Engineer: A valine on a helix, with an alanine and a serine nearby, lies at the heart of this site on the bacterial molybdenum cofactor biosynthesis protein MoaD.

The target is: MKITVKLFATLRDFGPEIQEKSIPEKSTVASVVSSLSLPGNIPLLTIVNGVHTDPQTMLQEGDVLALFPPVGGG

The starting nanobody is: QLQLVESGGGLVQAGGSMRLSCAASRNSDDYLHGWHRQAPGKQRELVAKIEDSDPDYADSVKGRFTISRDNTKNTVYLQMNSLKVEDTAVYYCAAFDTRYITHYWGQGTQVTVSS

Predicted structure:
């Protein structure tokens, strides 16, 4: 199945800002992010179709997965 | 903090074999393990990952590389056979925390395949 991955902010330094990926059926958000070579030691924010989404959620055909670095400030 | 140490890299002739090892500093059963590589002038790319003993491979290495994990030693291996000059890169061990959506990376080990 095909999804779109979007990298935001400084994550754009580590891959294409927008890319389509062919992934296995029943892939989770976490599984897809694990295949990207993104910087470590910072938890990423995962957004699917504009909604903050649990990493264990299965993706569906045509989903848009947006990744952001963590929001700072208190 | 989880630390990863790669070993086993070096120089090998094309057609040869090499085995990389990645030792974790503590129990890492809850992490998704993998190997990535970065060739000169290129972005780091996934080579192989293993989830619950279910491996997945980049198309460029399928049939030549095998990822495995020894749970008793907290160690992940990459067996590389039929090596090509194009496999020359720094190889990085990864442990991925699926709860916080972040990688822990090793320092990298150089693999050089000569013709």

How do they meet?

Analyst: Numbering sequentially along each chain, that valine is V33. The binder's CDR3 covers it and neighboring A30 and S34, while CDR2 reaches target S31 and the framework meets target S37. All structures and outcomes here are predictions, with no binding measurements behind them.

Engineer: What happens with F96W and I101Y together in CDR3?

Analyst: The modelled interface deteriorates sharply. Binder F96 originally rests against target A30, V33 and S34, while I101 contacts target A30, V33, L44, T46 and P55. The mutant has no reliable placement. Crowding is plausible, but the pair cannot show which swap is responsible.

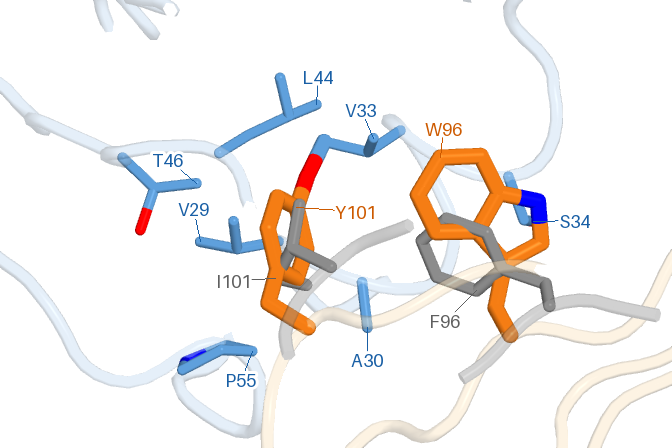
F96W and I101Y near target A30, V33 and L44, with old side chains gray, new ones orange and target residues blue. These views use one predicted model apiece and draw its polar contacts as dashes; only those that persist from model to model count as bonds in the text.

Engineer: And Y100W, in the same loop?

Analyst: The modelled interface is essentially unchanged, so tyrosine stays. Y100 makes a backbone hydrogen bond with target L44, whereas tryptophan only grazes P43 and L44. Neither ring seems to contribute much.

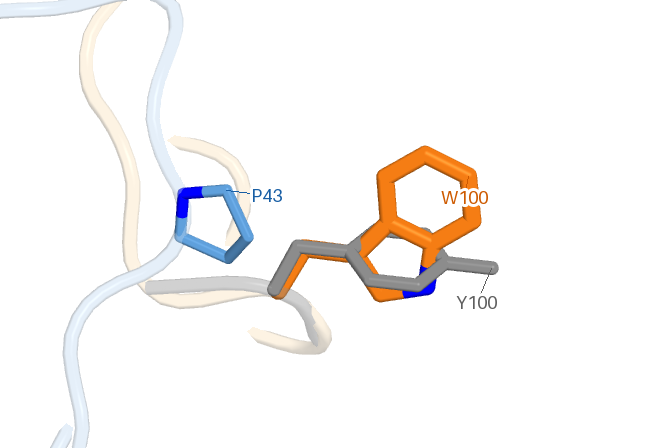
Y100W beside target P43.

Engineer: What about T98S, also in CDR3?

Analyst: Again the modelled interface holds level, and threonine remains. Serine keeps the hydrogen bond to target Q56 but loses contact with A30, suggesting that threonine's methyl group matters little.

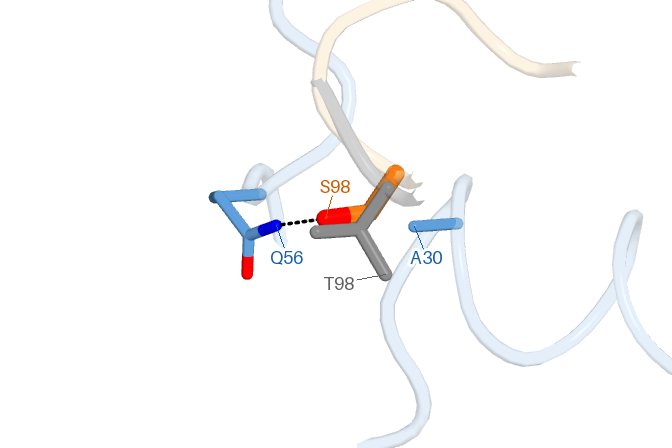
T98S with target A30 and Q56.

Engineer: How does F96L fare?

Analyst: The modelled interface improves, and this mutant becomes the working design. Leucine touches the same target residues as phenylalanine, so its smaller size may let its neighbors settle. Binder L32 now reaches target A30, and binder E51 hydrogen-bonds to target S31. Binder Q1 loses its bond to target N41, while T102 trades bonds to the target's N41 and I42 backbone for packing against N41.

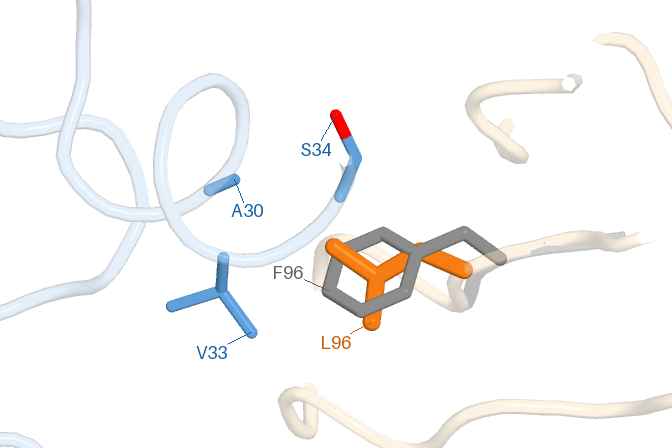
F96L against target A30, V33 and S34.

Engineer: What does L96W do alone?

Analyst: It makes the modelled interface deteriorate badly. Leucine's fit against target A30, V33 and S34 gives way to an uncertain binding position. Tryptophan is probably too bulky for this spot on the helix.

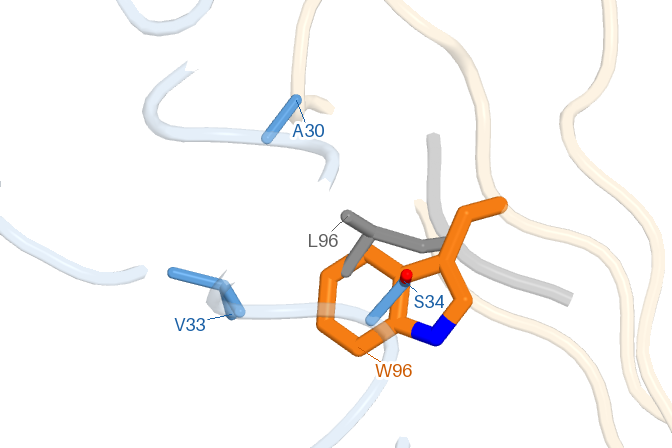
L96W against target A30, V33 and S34.

Engineer: And H103F, further along CDR3?

Analyst: The modelled interface improves greatly, and the swap joins the working design. Histidine lies against target V33 and L38 and hydrogen-bonds to the backbone of V33 and L36. Phenylalanine gives up those bonds, contacts V33, S34 and L38, and keeps the backbone pairing with target N41. Binder K49 also gains packing and a hydrogen bond with target S34. This patch apparently suits a nonpolar ring better than a polar one.

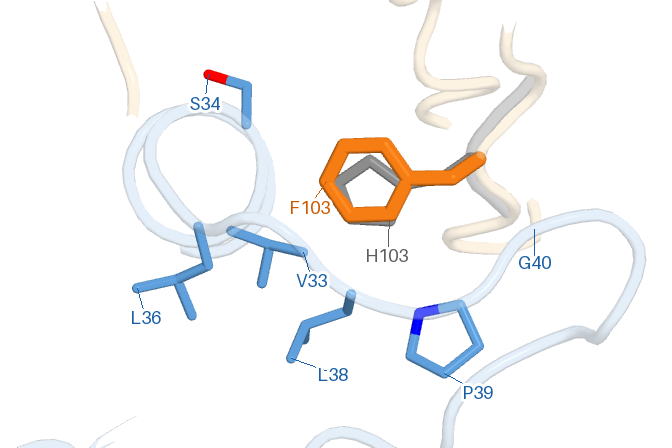
H103F among target V33, S34, L36 and L38.

Engineer: What about K49V in CDR2, with Y100F?

Analyst: The modelled interface deteriorates severely. Lysine hydrogen-bonds to target S31 and S34, but valine hardly reaches the helix, and binder E51 loses its S31 bond too. Position 100 only brushes the target either way, so the lost polar contacts are the likelier cause.

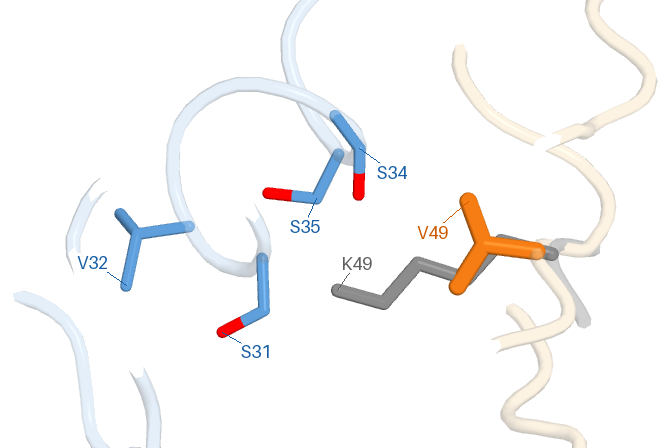
K49V near target S31, S34 and S35.

Engineer: How does L96I compare?

Analyst: There is a large deterioration in the modelled interface. Isoleucine keeps target S34 but loses A30 and V33, and binder F103 shifts from target S34 toward L36. The isomers are the same size, so branching next to the backbone probably gives an unsuitable shape.

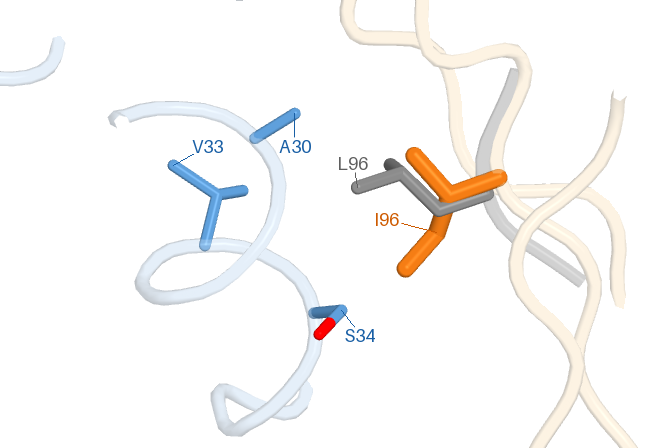
L96I against target A30, V33 and S34.

Engineer: And L96V with I101L?

Analyst: The modelled interface deteriorates steeply. Valine, also branched near the backbone, likewise loses target A30 and V33. Leucine at 101 loses both packing and backbone pairing with target L44, and binder K49 lets go of target S34. Either swap could contribute.

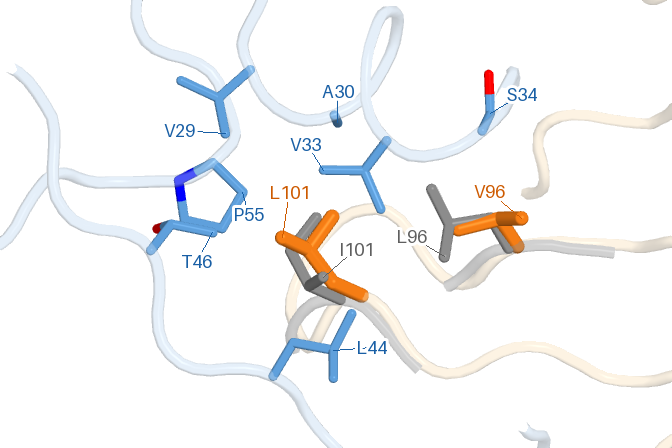
L96V and I101L near target A30, V33, S34 and L44.

Engineer: What does I101H do by itself?

Analyst: The modelled interface deteriorates heavily. Histidine keeps target L44, T46 and P55 and adds a hydrogen bond to T46, but no longer covers A30 and V33. The new bond seems a poor exchange for nonpolar contact with the helix.

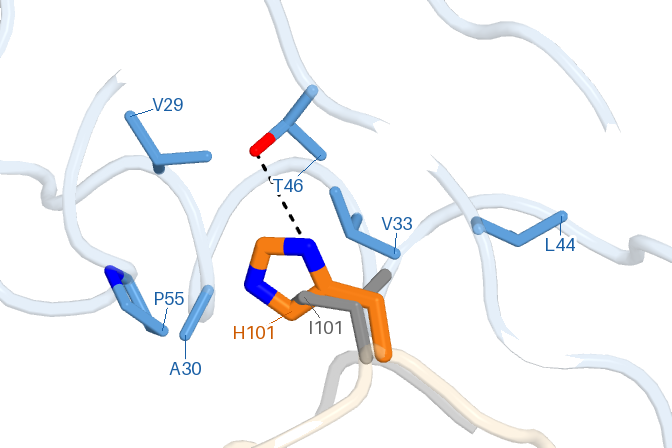
I101H among target A30, V33, L44, T46 and P55.

Engineer: What of T98K together with F103W?

Analyst: That pair makes the modelled interface deteriorate greatly. Lysine still touches target A30 but lacks threonine's bond to Q56, and binder K49 loses a bond to target S31. Tryptophan retains phenylalanine's contacts, though its bulk could matter. Neither swap is isolated.

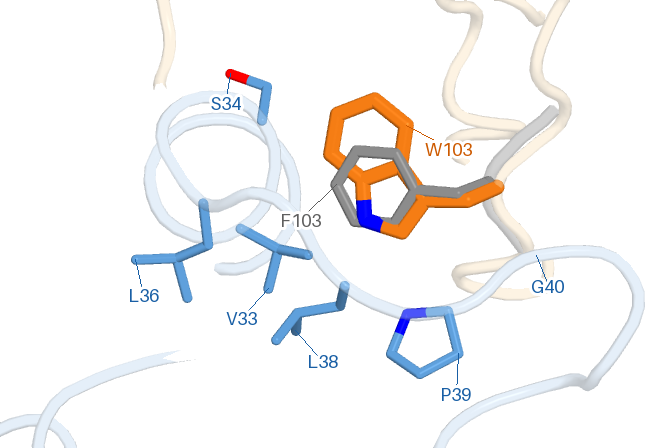
F103W among target V33, S34 and L38.

Engineer: And L32Y in CDR1, with I101F?

Analyst: The modelled interface deteriorates sharply. Both rings keep the old contacts, and F101 adds target V29. Binder L96 loses target A30, and binder Q43 loses its bond to the target's D13 backbone. Larger side chains may displace the binder, but the contacts hardly explain so big a drop.

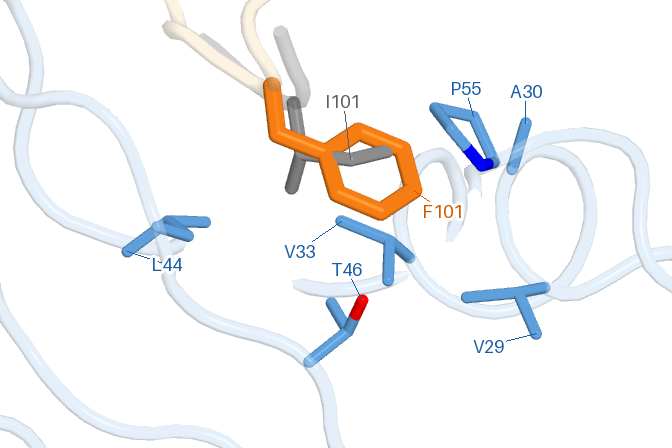
I101F among target V29, A30, V33 and L44.

Engineer: How about L32R?

Analyst: The modelled interface deteriorates. Leucine lies against target A30 and S34, whereas arginine finds no lasting partner. Binder L96 also loses A30, and F103 loses S34. A long, charged side chain may fail to support this cluster.

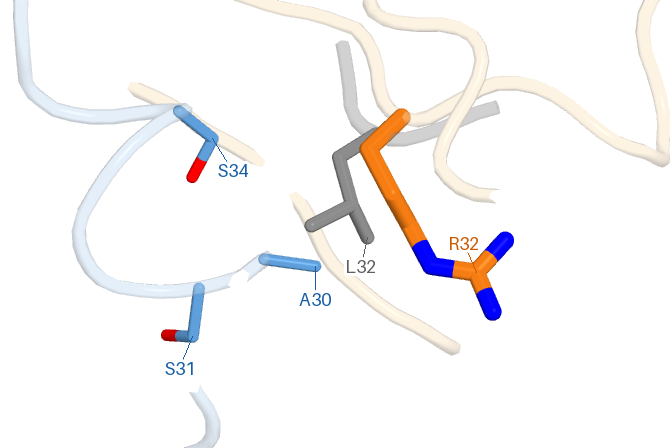
L32R near target A30, S31 and S34.

Engineer: What happens with K49T and F103N?

Analyst: The modelled interface deteriorates drastically, leaving no dependable arrangement to inspect. The swaps replace both the lysine bonded to target S31 and S34 and the ring covering target V33 and L38, plausibly weakening two anchors at once.

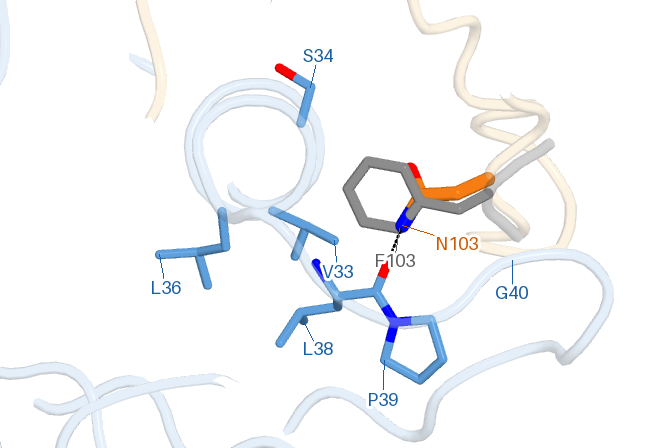
F103N near target V33, S34 and L38.

Engineer: And Y100W with I101Y?

Analyst: Here too the modelled interface deteriorates severely, and the binder's position becomes uncertain. In the working design Y100 merely skims the target, while I101 bridges its helix and L44. Y100W was neutral in the starting design, so suspicion falls on the bulky, more polar tyrosine at 101.

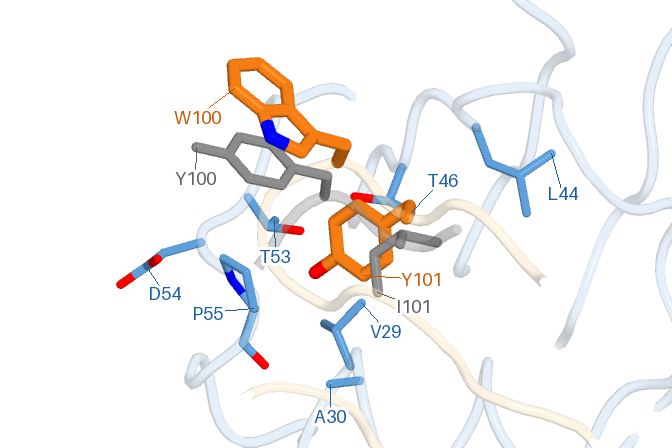
Y100W and I101Y near target A30, L44, T46 and P55.

Engineer: What about L32I with Y100T?

Analyst: The modelled interface improves, and both swaps enter the working design. Isoleucine keeps target S34 but loses A30, while threonine, like tyrosine, scarcely meets target P43 and L44. These contacts do not explain the gain, and neither swap can take sole credit.

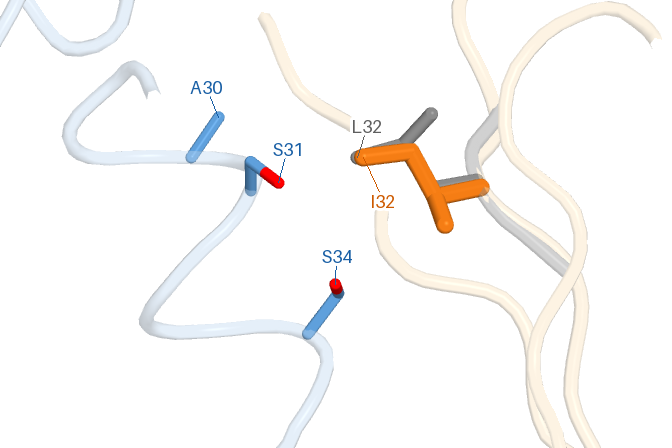
L32I near target A30, S31 and S34.

Engineer: How do K49H and T102D fare together?

Analyst: The modelled interface deteriorates greatly, with no trustworthy placement. Beforehand, K49 bonds to target S31 and S34, and T102 in CDR3 rests against target N41 and I42. Histidine may lack the reach, or aspartate's charge may be costly to bury.

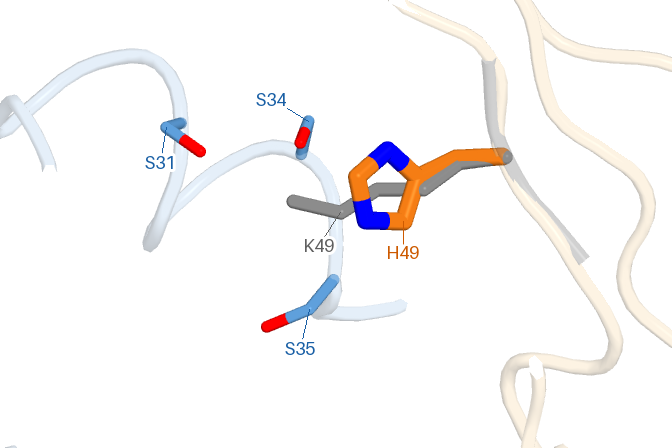
K49H, laid onto the earlier design's pose, near target S31, S34 and S35.

Engineer: And F103N alone?

Analyst: The modelled interface deteriorates badly. Asparagine keeps the backbone pairing with target N41 and bonds to the backbone of L38, but the ring's packing against V33, S34 and L38 disappears. Covering that patch seems to matter more than adding a bond.

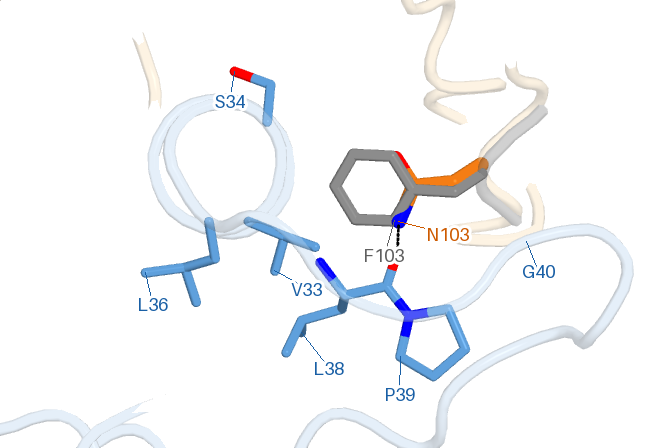
F103N among target V33, S34, L36 and L38.

Engineer: What does F103Y do?

Analyst: It brings a steep deterioration of the modelled interface. Tyrosine keeps phenylalanine's contacts, adds target L36, and hydrogen-bonds to the backbone of V33, S34 and L36, so contacts alone do not explain the result. Fitting the hydroxyl in and stripping away its water may cost more than those bonds repay.

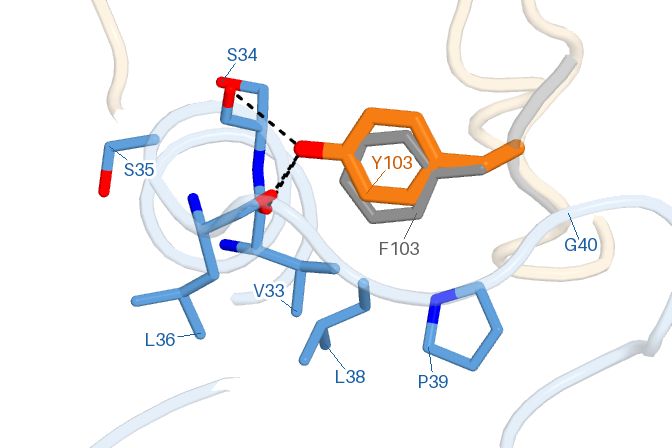
F103Y among target V33, S34, L36 and L38.

Engineer: Which design comes out best overall?

Analyst: The one carrying L32I, F96L, Y100T and H103F. Its modelled interface is greatly improved over the start and is predicted with confidence.

Its sequence is: QLQLVESGGGLVQAGGSMRLSCAASRNSDDYIHGWHRQAPGKQRELVAKIEDSDPDYADSVKGRFTISRDNTKNTVYLQMNSLKVEDTAVYYCAALDTRTITFYWGQGTQVTVSS

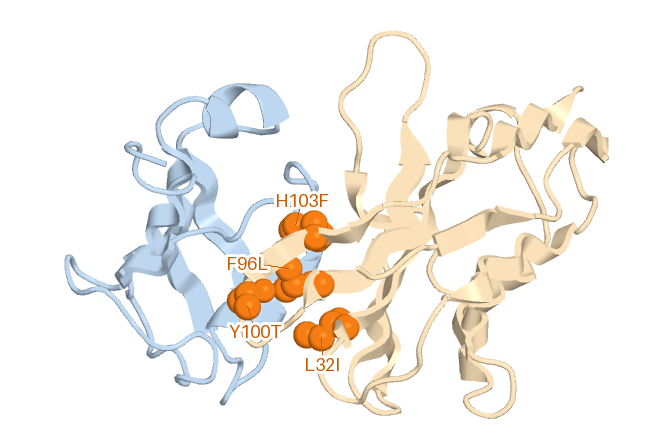
The final complex, with the target pale blue, the binder pale orange and the L32I, F96L, Y100T and H103F side chains as orange spheres.

Engineer: So what does this target want from a binder?

Analyst: The predictions favor closely fitting nonpolar CDR3 side chains around target V33: leucine at 96, isoleucine at 101 and phenylalanine at 103, the latter two also pairing their backbones with target L44 and N41. Around that core, they favor keeping binder K49 and E51 bonded to the helix serines, a small hydroxyl residue at 98 for target Q56, and the framework contacts with target S37. Binder position 32 suits an aliphatic residue, while 100 appears to need no ring.

They disfavor tryptophan or branching near the backbone at 96, arginine at 32, and polar side chains at 101 or 103, even when those add hydrogen bonds. Larger rings at 101 or 103 and replacements for K49 also look unfavorable, though that evidence comes only from paired swaps.